The target was the PH domain of the tyrosine-protein kinase Btk from Drosophila melanogaster.

Target sequence: DVVKSGSMVKRAQNKKRFTPVNYKHRWFELTKRTFSYFDVENVERRRERGRIHLKGVRLVEEATVSGEGGDPFAPDGYPFQVGYCEISASANSHQLENGNGGGSGVGIEGQQSGRAVPQYTLYVIANSEKERSEWIRAIRQVCE

Starting nanobody, numbered sequentially along the chain: EVQLVESGGGLVQAGGSLRLSCVASGIITNKNLLAWYRQPPGNERDWVATIFGRLILYADSVKGRFTVSRDNAKNTLYLQMNSLEPEDTATYYCWDNLRQIWGQGTLVTVSS

Computed backbone of the complex, before any changes:
Amino acid sequence: DVVKSGSMVKRAQNKKRFTPVNYKHRWFELTKRTFSYFDVENVERRRERGRIHLKGVRLVEEATVSGEGGDPFAPDGYPFQVGYCEISASANSHQLENGNGGGSGVGIEGQQSGRAVPQYTLYVIANSEKERSEWIRAIRQVCE
Amino acid sequence: EVQLVESGGGLVQAGGSLRLSCVASGIITNKNLLAWYRQPPGNERDWVATIFGRLILYADSVKGRFTVSRDNAKNTLYLQMNSLEPEDTATYYCWDNLRQIWGQGTLVTVSS
């Protein structure tokens, strides 16, 4: 059951040195359990490119306008970020290769002092301030 | 209510060029994610290009041949199509993501 959906731009997970920041146009769907994104290539048969299980979400907040931290080519828009940890229930799947950056060193620190420390961050750019606020609210509500 | 109206389609020989326009009846800005899609005869609607602020993205099949641009003063999105191939034959639609609306489409036919 899709609670909210729409097209937004996301930052691709690219960790190699000297690699430019890449952005992808994706279709996003929020359910009570997942926040997923799909190719926009075919309107009627969208292939899933990534999935975040909401139990793993640690943080949903506005992000700085593009270019902070050395990205001069980020699109104009209204960014927000979703910090999350992987949920290991689907160990027999290769879903993690869809740009979510499988495997991370961040997860080790997520258990210190009771602070929630996400392993990964999904950086998403909404089309308006209202749309950004609506997405943040929707995701937070489902995570409660 | 905002509407999108595409124009510029027609019949063209392979190797030729066409420029499509999509005029919005309301204001568009760099904050609108705008896109071109196309629907080949008997097929589903496929993504062609997106423009969102300074970000411009193309489907692999059109890279290097098609150029998307916008003129916000005229509330118009453009698609310049060069080196057209018969496989580019389709009805072309513009999409305004902010408003979640499609245009009516303009038919492009590329003959061999």
């Amino acid at each position: 059951d899709v609670v909210k959906s729409g097209s937004m731009v996301k930052r691709a997970q690219n960790k190699k040195r000297f690699t430019p920041v890449n952005y992808k146009h994706r279709w996003f769907e929020l359910t009570k359990r997942t926040f997923s994104y799909f190719d926009v290539e075919n309107v009627e048969r969208r292939r899933e490119r990534g999935r975040i299980h909401l139990k793993g979400v640690r943080l949903v907040e506005e992000a700085t306008v593009s270019g902070e931290g050395g990205d001069p080519f980020a699109p104009d828009g209204y960014p927000f970020q979703v910090g999350y940890c992987e949920i290991s229930a689907s160990a027999n799947s290769h879903q993690l290769e869809n740009g979510n950056g499988g495997g991370s060193g961040v997860g080790i620190e997520g258990q210190q002092s009771g602070r929630a420390v996400p392993q990964y961050t999904l950086y998403v750019i909404a089309n308006s301030e209202k749309e950004r606020s609506e997405w943040i609210r929707a995701i937070r509500q489902v995570c409660e | 209510e905002v509407q999108l109206v595409e124009s510029g389609g027609g019949l063209v020989q392979a190797g030729g060029s066409l420029r499509l326009s999509c005029v919005a009846s309301g204001i568009i800005t760099n904050k609108n994610l705008l896109a071109w899609y196309r629907q080949p005869p008997g097929n589903e609607r496929d993504w062609v290009a997106t423009i969102f602020g300074r970000l411009i993205l193309y489907a692999d099949s059109v890279k290097g041949r098609f150029t998307v641009s916008r003129d916000n003063a005229k509330n118009t999105l453009y698609l310049q199509m060069n080196s057209l191939e018969p496989e580019d034959t389709a009805t072309y639609y513009c999409w305004d993501n902010l408003r979640q609306i499609w245009g009516q489409g303009t038919l492009v036919t590329v003959s061999s």

All structures and binding outcomes here were computed rather than measured.

The first design changed leucine 33 to methionine in the binder's CDR1, where the leucine lay against the target's His25. Engagement was predicted to be preserved. Methionine kept His25 and also reached Val9 and Asn127, but this brought no clear advantage, and the starting sequence remained the baseline.

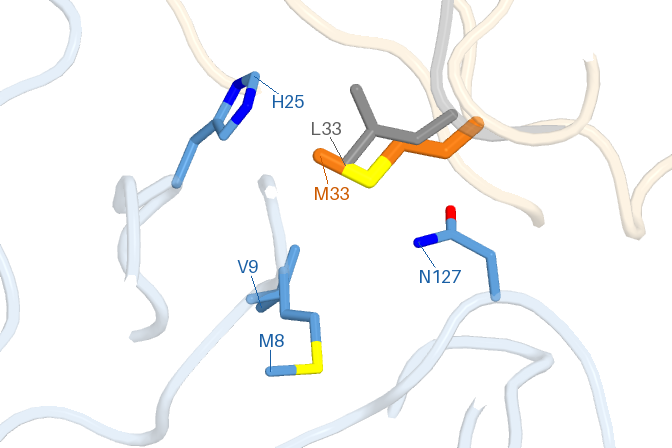
Leucine 33 to methionine near the target's Val9, His25 and Asn127, with the old side chain gray, the new one orange and target residues blue. Each close-up shows one of several predicted models, with close polar atoms joined by dashes; the text goes by what most predictions agree on, which may be fewer bonds.

The second design changed phenylalanine 52 to arginine and leucine 55 to tyrosine, both in CDR2. Phe52 had touched the target's Val9, Asp76, Gly77 and Ile125, and Leu55 its Val9, Tyr23 and Pro75. With these in place, the binder underperformed the baseline in prediction. No reliable pose emerged; charge or added bulk may have disturbed this largely nonpolar patch.

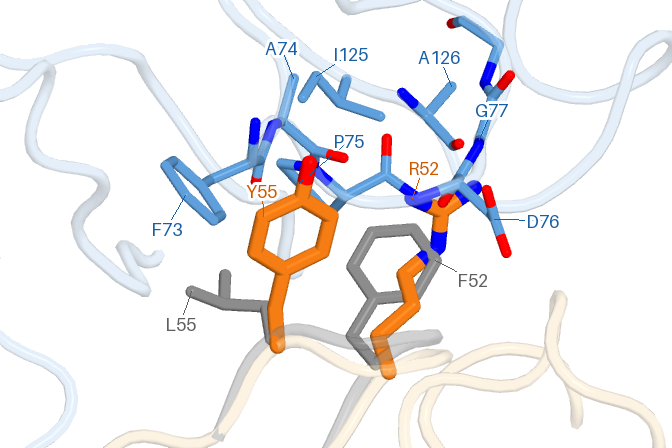
Phenylalanine 52 to arginine and leucine 55 to tyrosine, overlaid on the earlier pose near target residues Pro75, Asp76 and Ile125.

Next came leucine 57 to phenylalanine in CDR2 and leucine 98 to alanine in CDR3. Leu57 had rested on the target's Lys24 and His25, while Leu98 grazed Asn127 and Ser128. The modelled complex was more stable, and both mutations entered the baseline. Phe57 added the target's Val9 and Tyr23, whereas Ala98 only brushed Asn127. The ring's broader coverage plausibly outweighed losses elsewhere, including the salt bridge from binder Glu44 to target Arg45, though neither mutation was tested alone.

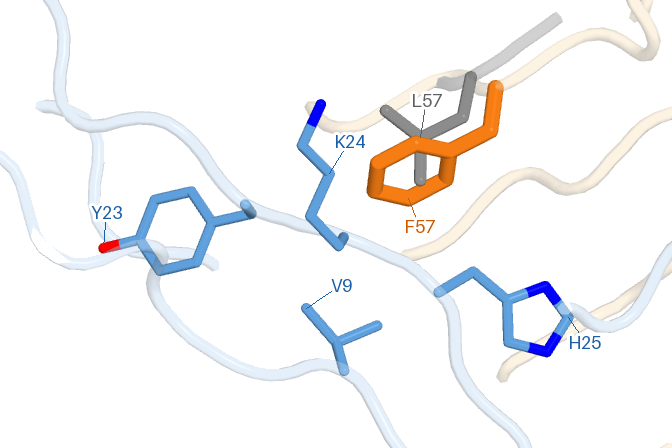
Leucine 57 to phenylalanine beside the target's Val9, Tyr23, Lys24 and His25.

The fourth design combined leucine 33 to asparagine with phenylalanine 52 to valine. Leu33 had met the target's His25 and hydrogen-bonded to Asn127 through its backbone; Phe52 had covered Val9, Gly77 and Ile125. The probable effect was a large impairment. The binder found no dependable placement, perhaps because both mutations removed nonpolar surface.

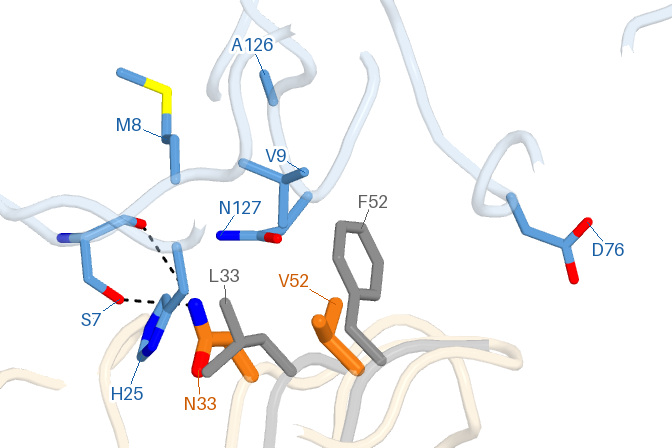
Leucine 33 to asparagine and phenylalanine 52 to valine near the target's Val9, His25 and Asn127.

Lysine 31 to glutamine in CDR1 was paired with asparagine 97 to threonine in CDR3. Lys31 had touched the target's Asp76 and hydrogen-bonded to Tyr78; Asn97 had touched Asn127 and bonded to the Ser7 backbone. This variant was predicted to be a far weaker binder. Its pose was unresolved. Losing the positive charge beside Asp76, or either hydrogen bond, could have been responsible.

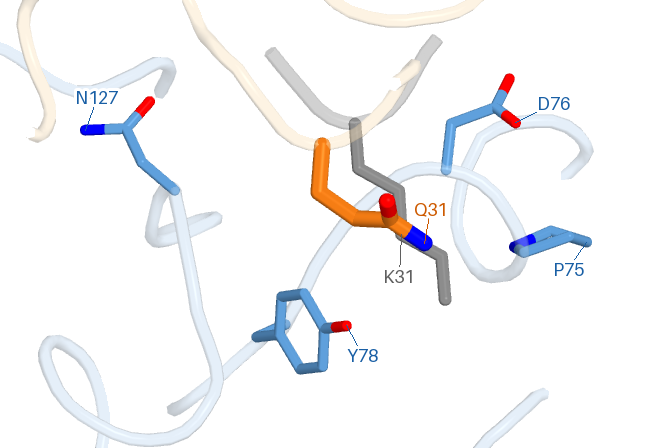
Lysine 31 to glutamine near the target's Asp76, Tyr78 and Asn127.

The sixth design changed asparagine 30 to valine in CDR1 and phenylalanine 57 to arginine. Asn30 had only skimmed the target's Asp76, while Phe57 spanned Val9, Tyr23, Lys24 and His25. Predicted engagement was severely impaired. No trustworthy pose formed. Arginine may have suffered from lacking the ring and bringing positive charge near Lys24, although the valine could also have contributed.

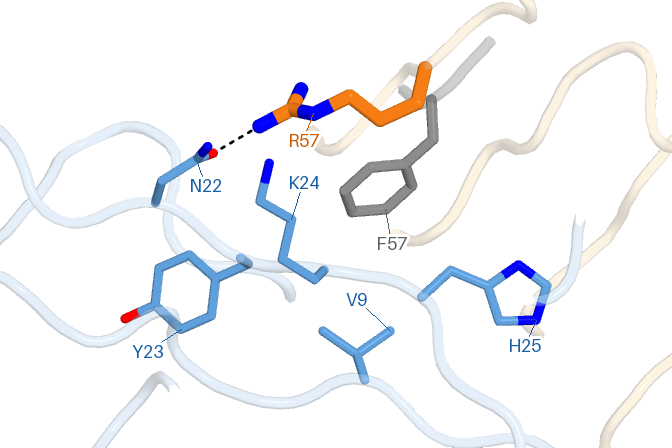
Phenylalanine 57 to arginine near the target's Val9, Tyr23, Lys24 and His25.

Phenylalanine 52 to lysine was then tried with asparagine 97 to glutamate. Phe52 had sat on the target's Val9, Gly77 and Ile125, and Asn97 at Ser7 and Asn127. The binder roughly matched the baseline in prediction and was not carried forward. It adopted a different pose, with neither new residue in steady contact, so the tie did not show that the original site tolerated these charges.

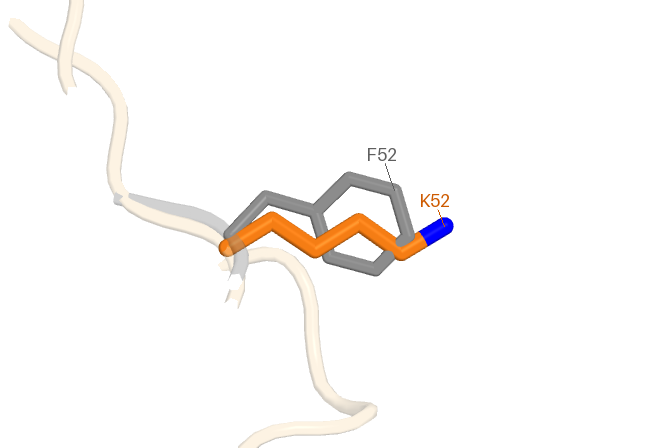
Phenylalanine 52 to lysine, with the old binder overlaid on the new pose and no target residue close enough to draw.

The eighth design took phenylalanine 57 to isoleucine and alanine 59 to glutamine, both in CDR2. Phe57 had covered the target's Val9 and Tyr23 through His25, and Ala59 lightly touched Glu41. The computed complex was much less stable. It had no settled arrangement. Branched isoleucine may have fitted the strand surface poorly, or glutamine may have crowded Glu41.

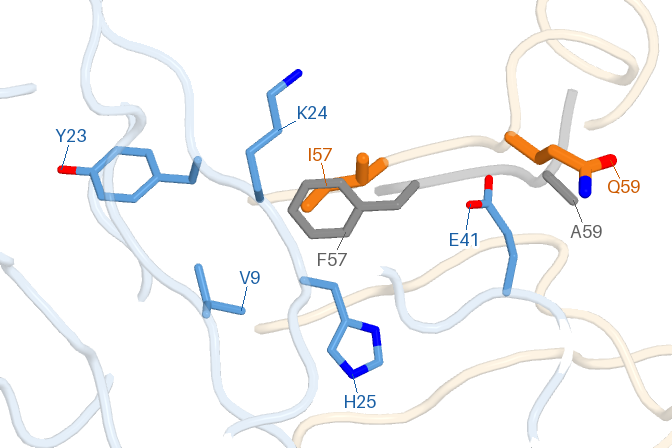
Phenylalanine 57 to isoleucine and alanine 59 to glutamine near the target's Tyr23, His25 and Glu41.

Leucine 33 to glutamine followed, together with arginine 54 to phenylalanine in CDR2. Leu33 had contacted the target's His25 and Asn127; Arg54 had leaned on Phe73 and hydrogen-bonded to the backbone of Pro72 and Ala74. A large impairment was the probable result. The placement was uncertain. Phenylalanine's side chain could not supply those bonds, and a polar amide may again have been unsuitable at 33.

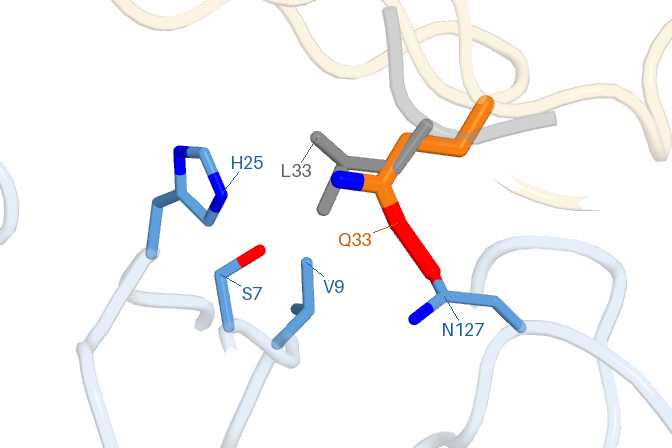
Leucine 33 to glutamine near the target's Val9, His25 and Asn127.

The tenth design changed leucine 55 to glutamine and phenylalanine 57 to tyrosine. Leu55 had lain against the target's Tyr23 and Pro75, and Phe57 against Val9, Tyr23, Lys24 and His25. The variant was expected to bind far more weakly. No convincing pose was found, possibly because both mutations put polar groups into nonpolar contacts.

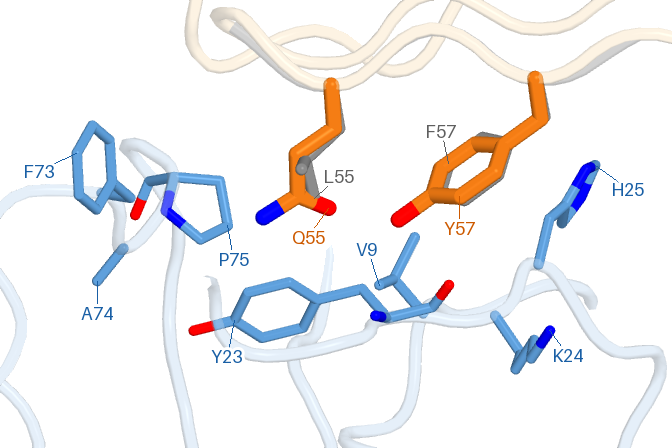
Leucine 55 to glutamine and phenylalanine 57 to tyrosine, overlaid on the earlier pose near the target's Tyr23, His25 and Pro75.

Next were phenylalanine 52 to tryptophan and, in CDR3, tryptophan 95 to serine. Phe52 had touched the target's Val9, Gly77 and Ile125; Trp95 had no consistent partner. Predicted engagement was enhanced, and this became the baseline. Trp52 kept those contacts and added Pro75, Ala126 and Asn127, suggesting that the larger ring filled the site better. Ser95 made no steady contact but may have helped indirectly. The binder's Lys31 exchanged the target's Tyr78 for a salt bridge with Asp76, its Asp60 gained a backbone hydrogen bond to Glu41, and its Leu33 lost His25.

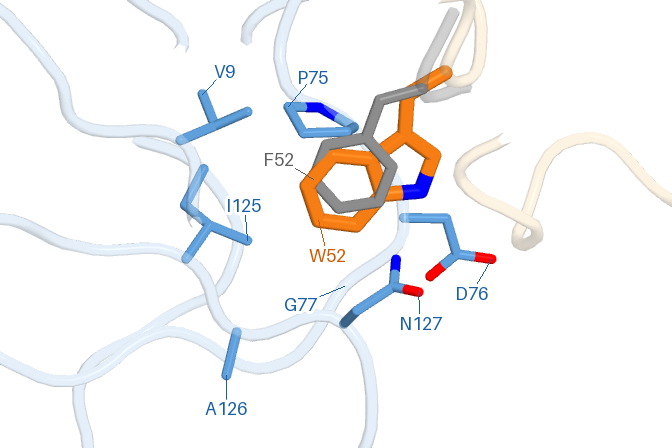
Phenylalanine 52 to tryptophan among the target's Val9, Pro75, Gly77, Ile125 and Asn127.

The twelfth design changed threonine 50 to serine and leucine 55 to threonine in CDR2. Thr50 had packed against and hydrogen-bonded to the target's His25, while Leu55 nestled among Pro20, Tyr23, Phe73 and Pro75. With both in place, the binder fell far below the baseline in prediction. Its pose was unreliable. Each mutation trimmed nonpolar bulk, which may have loosened the fit.

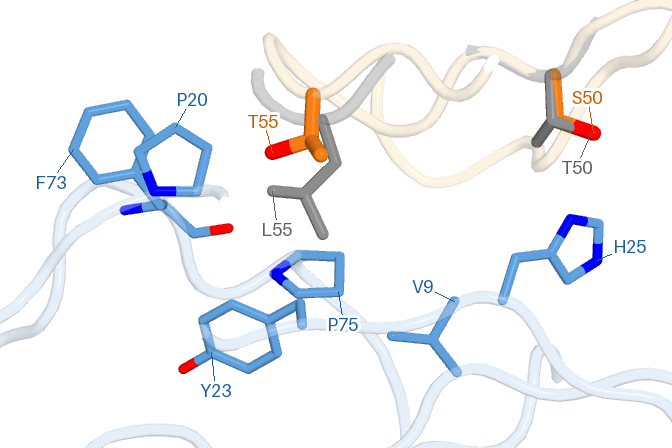
Threonine 50 to serine and leucine 55 to threonine, overlaid on the earlier pose near the target's Tyr23, His25 and Pro75.

Glutamine 100 to asparagine was tried alone, at a CDR3 position with no lasting target contact. The modelled complex was much less stable. No credible pose remained, and the contacts did not explain why.

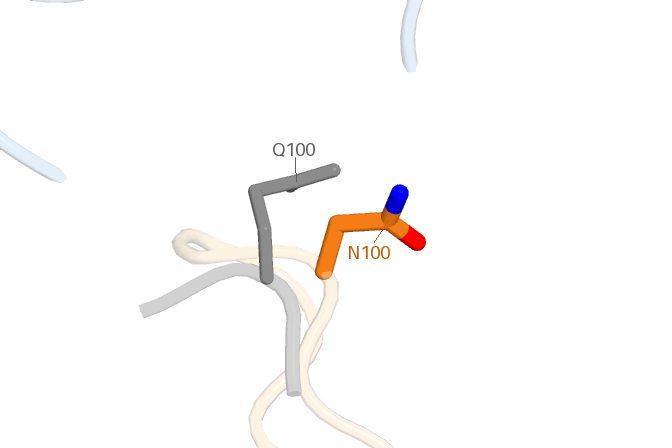
Glutamine 100 to asparagine, overlaid on the earlier pose with no target residue close enough to draw.

The fourteenth design revisited leucine 33 to methionine, with the leucine now touching only the target's Asn127. The result was a probable improvement, and it became the baseline. Methionine kept Asn127 and recovered His25, while the binder's Lys31 regained its hydrogen bond to the target's Tyr78. The longer side chain apparently restored a contact that leucine had still made in the starting design, which could explain why the same mutation was neutral there.

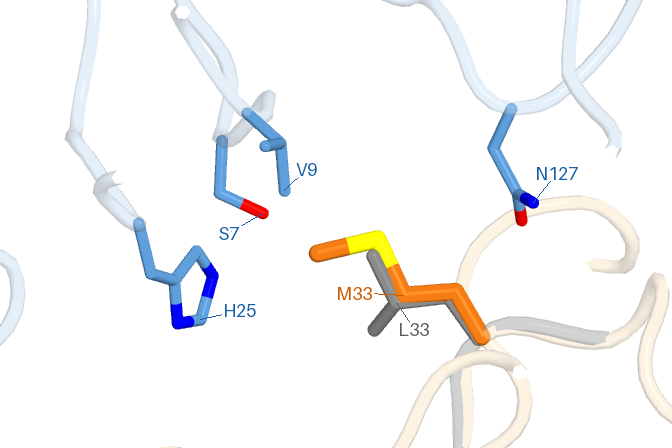
Leucine 33 to methionine near the target's Val9, His25 and Asn127.

Leucine 55 to methionine came next, replacing a side chain set among the target's Pro20, Tyr23, Phe73 and Pro75. This variant was predicted to be a much weaker binder. Methionine gained Ala74 but lost Pro20 and Phe73. The binder's Lys31 also lost its salt bridge, and its framework Asp46 lost the target's Glu41 and Asn42, suggesting that a local misfit shifted the wider interface.

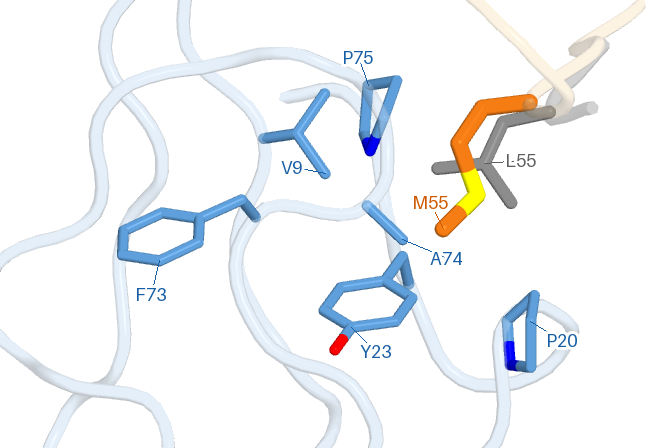
Leucine 55 to methionine near the target's Pro20, Tyr23, Phe73 and Pro75.

The sixteenth design changed leucine 55 to isoleucine, in the same cluster of target residues Pro20, Tyr23, Phe73 and Pro75. Predicted engagement was greatly impaired. Isoleucine picked up Ala74 but also missed Pro20, and the binder's Lys31 lost its bonds to the target's Asp76 and Tyr78. Since the two side chains are isomers, shape probably mattered more than size.

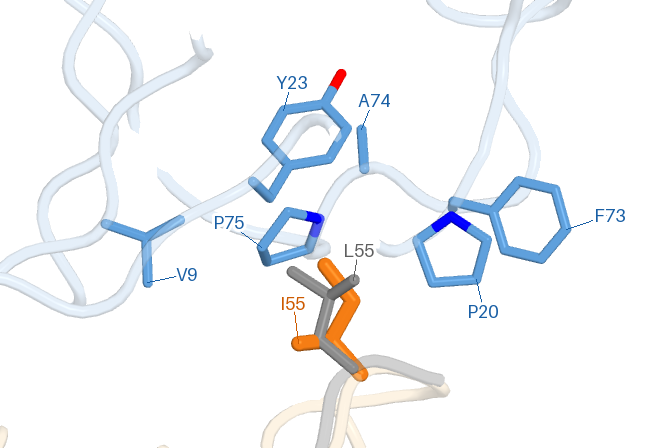
Leucine 55 to isoleucine near the target's Pro20, Tyr23, Phe73 and Pro75.

The best design overall was the fourteenth, carrying Met33, Trp52, Phe57, Ser95 and Ala98. It was predicted to bind far better than the start, with a confidently modelled interface.

Final sequence: EVQLVESGGGLVQAGGSLRLSCVASGIITNKNMLAWYRQPPGNERDWVATIWGRLIFYADSVKGRFTVSRDNAKNTLYLQMNSLEPEDTATYYCSDNARQIWGQGTLVTVSS

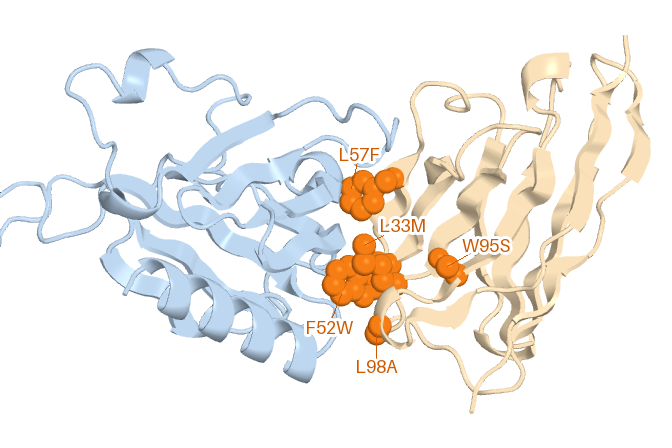
The final complex, with the target pale blue, the binder pale orange and side chains differing from the start as orange spheres.

For this target, the predictions favored a closely fitted, nonpolar CDR2: tryptophan at 52 over the target's Val9, Gly77 and Ile125, phenylalanine at 57 along Tyr23 to His25, and specifically leucine at 55 among Pro20, Tyr23, Phe73 and Pro75. With those in place, they preferred methionine at 33, reaching His25 and Asn127. Around this core, the best model kept the binder's Lys31 bonded to Asp76 and Tyr78, Thr50 bonded to His25, and Asp46 and Trp47 against the target's loop around Glu41.

The predictions disfavored every replacement tried at 55, even similar hydrophobic ones, and shortening the binder's Gln100. Designs with polar or charged residues at 33 or 57, or valine or positive charge at 52, also fell behind or changed pose, though those mutations came in pairs and their individual effects remained uncertain.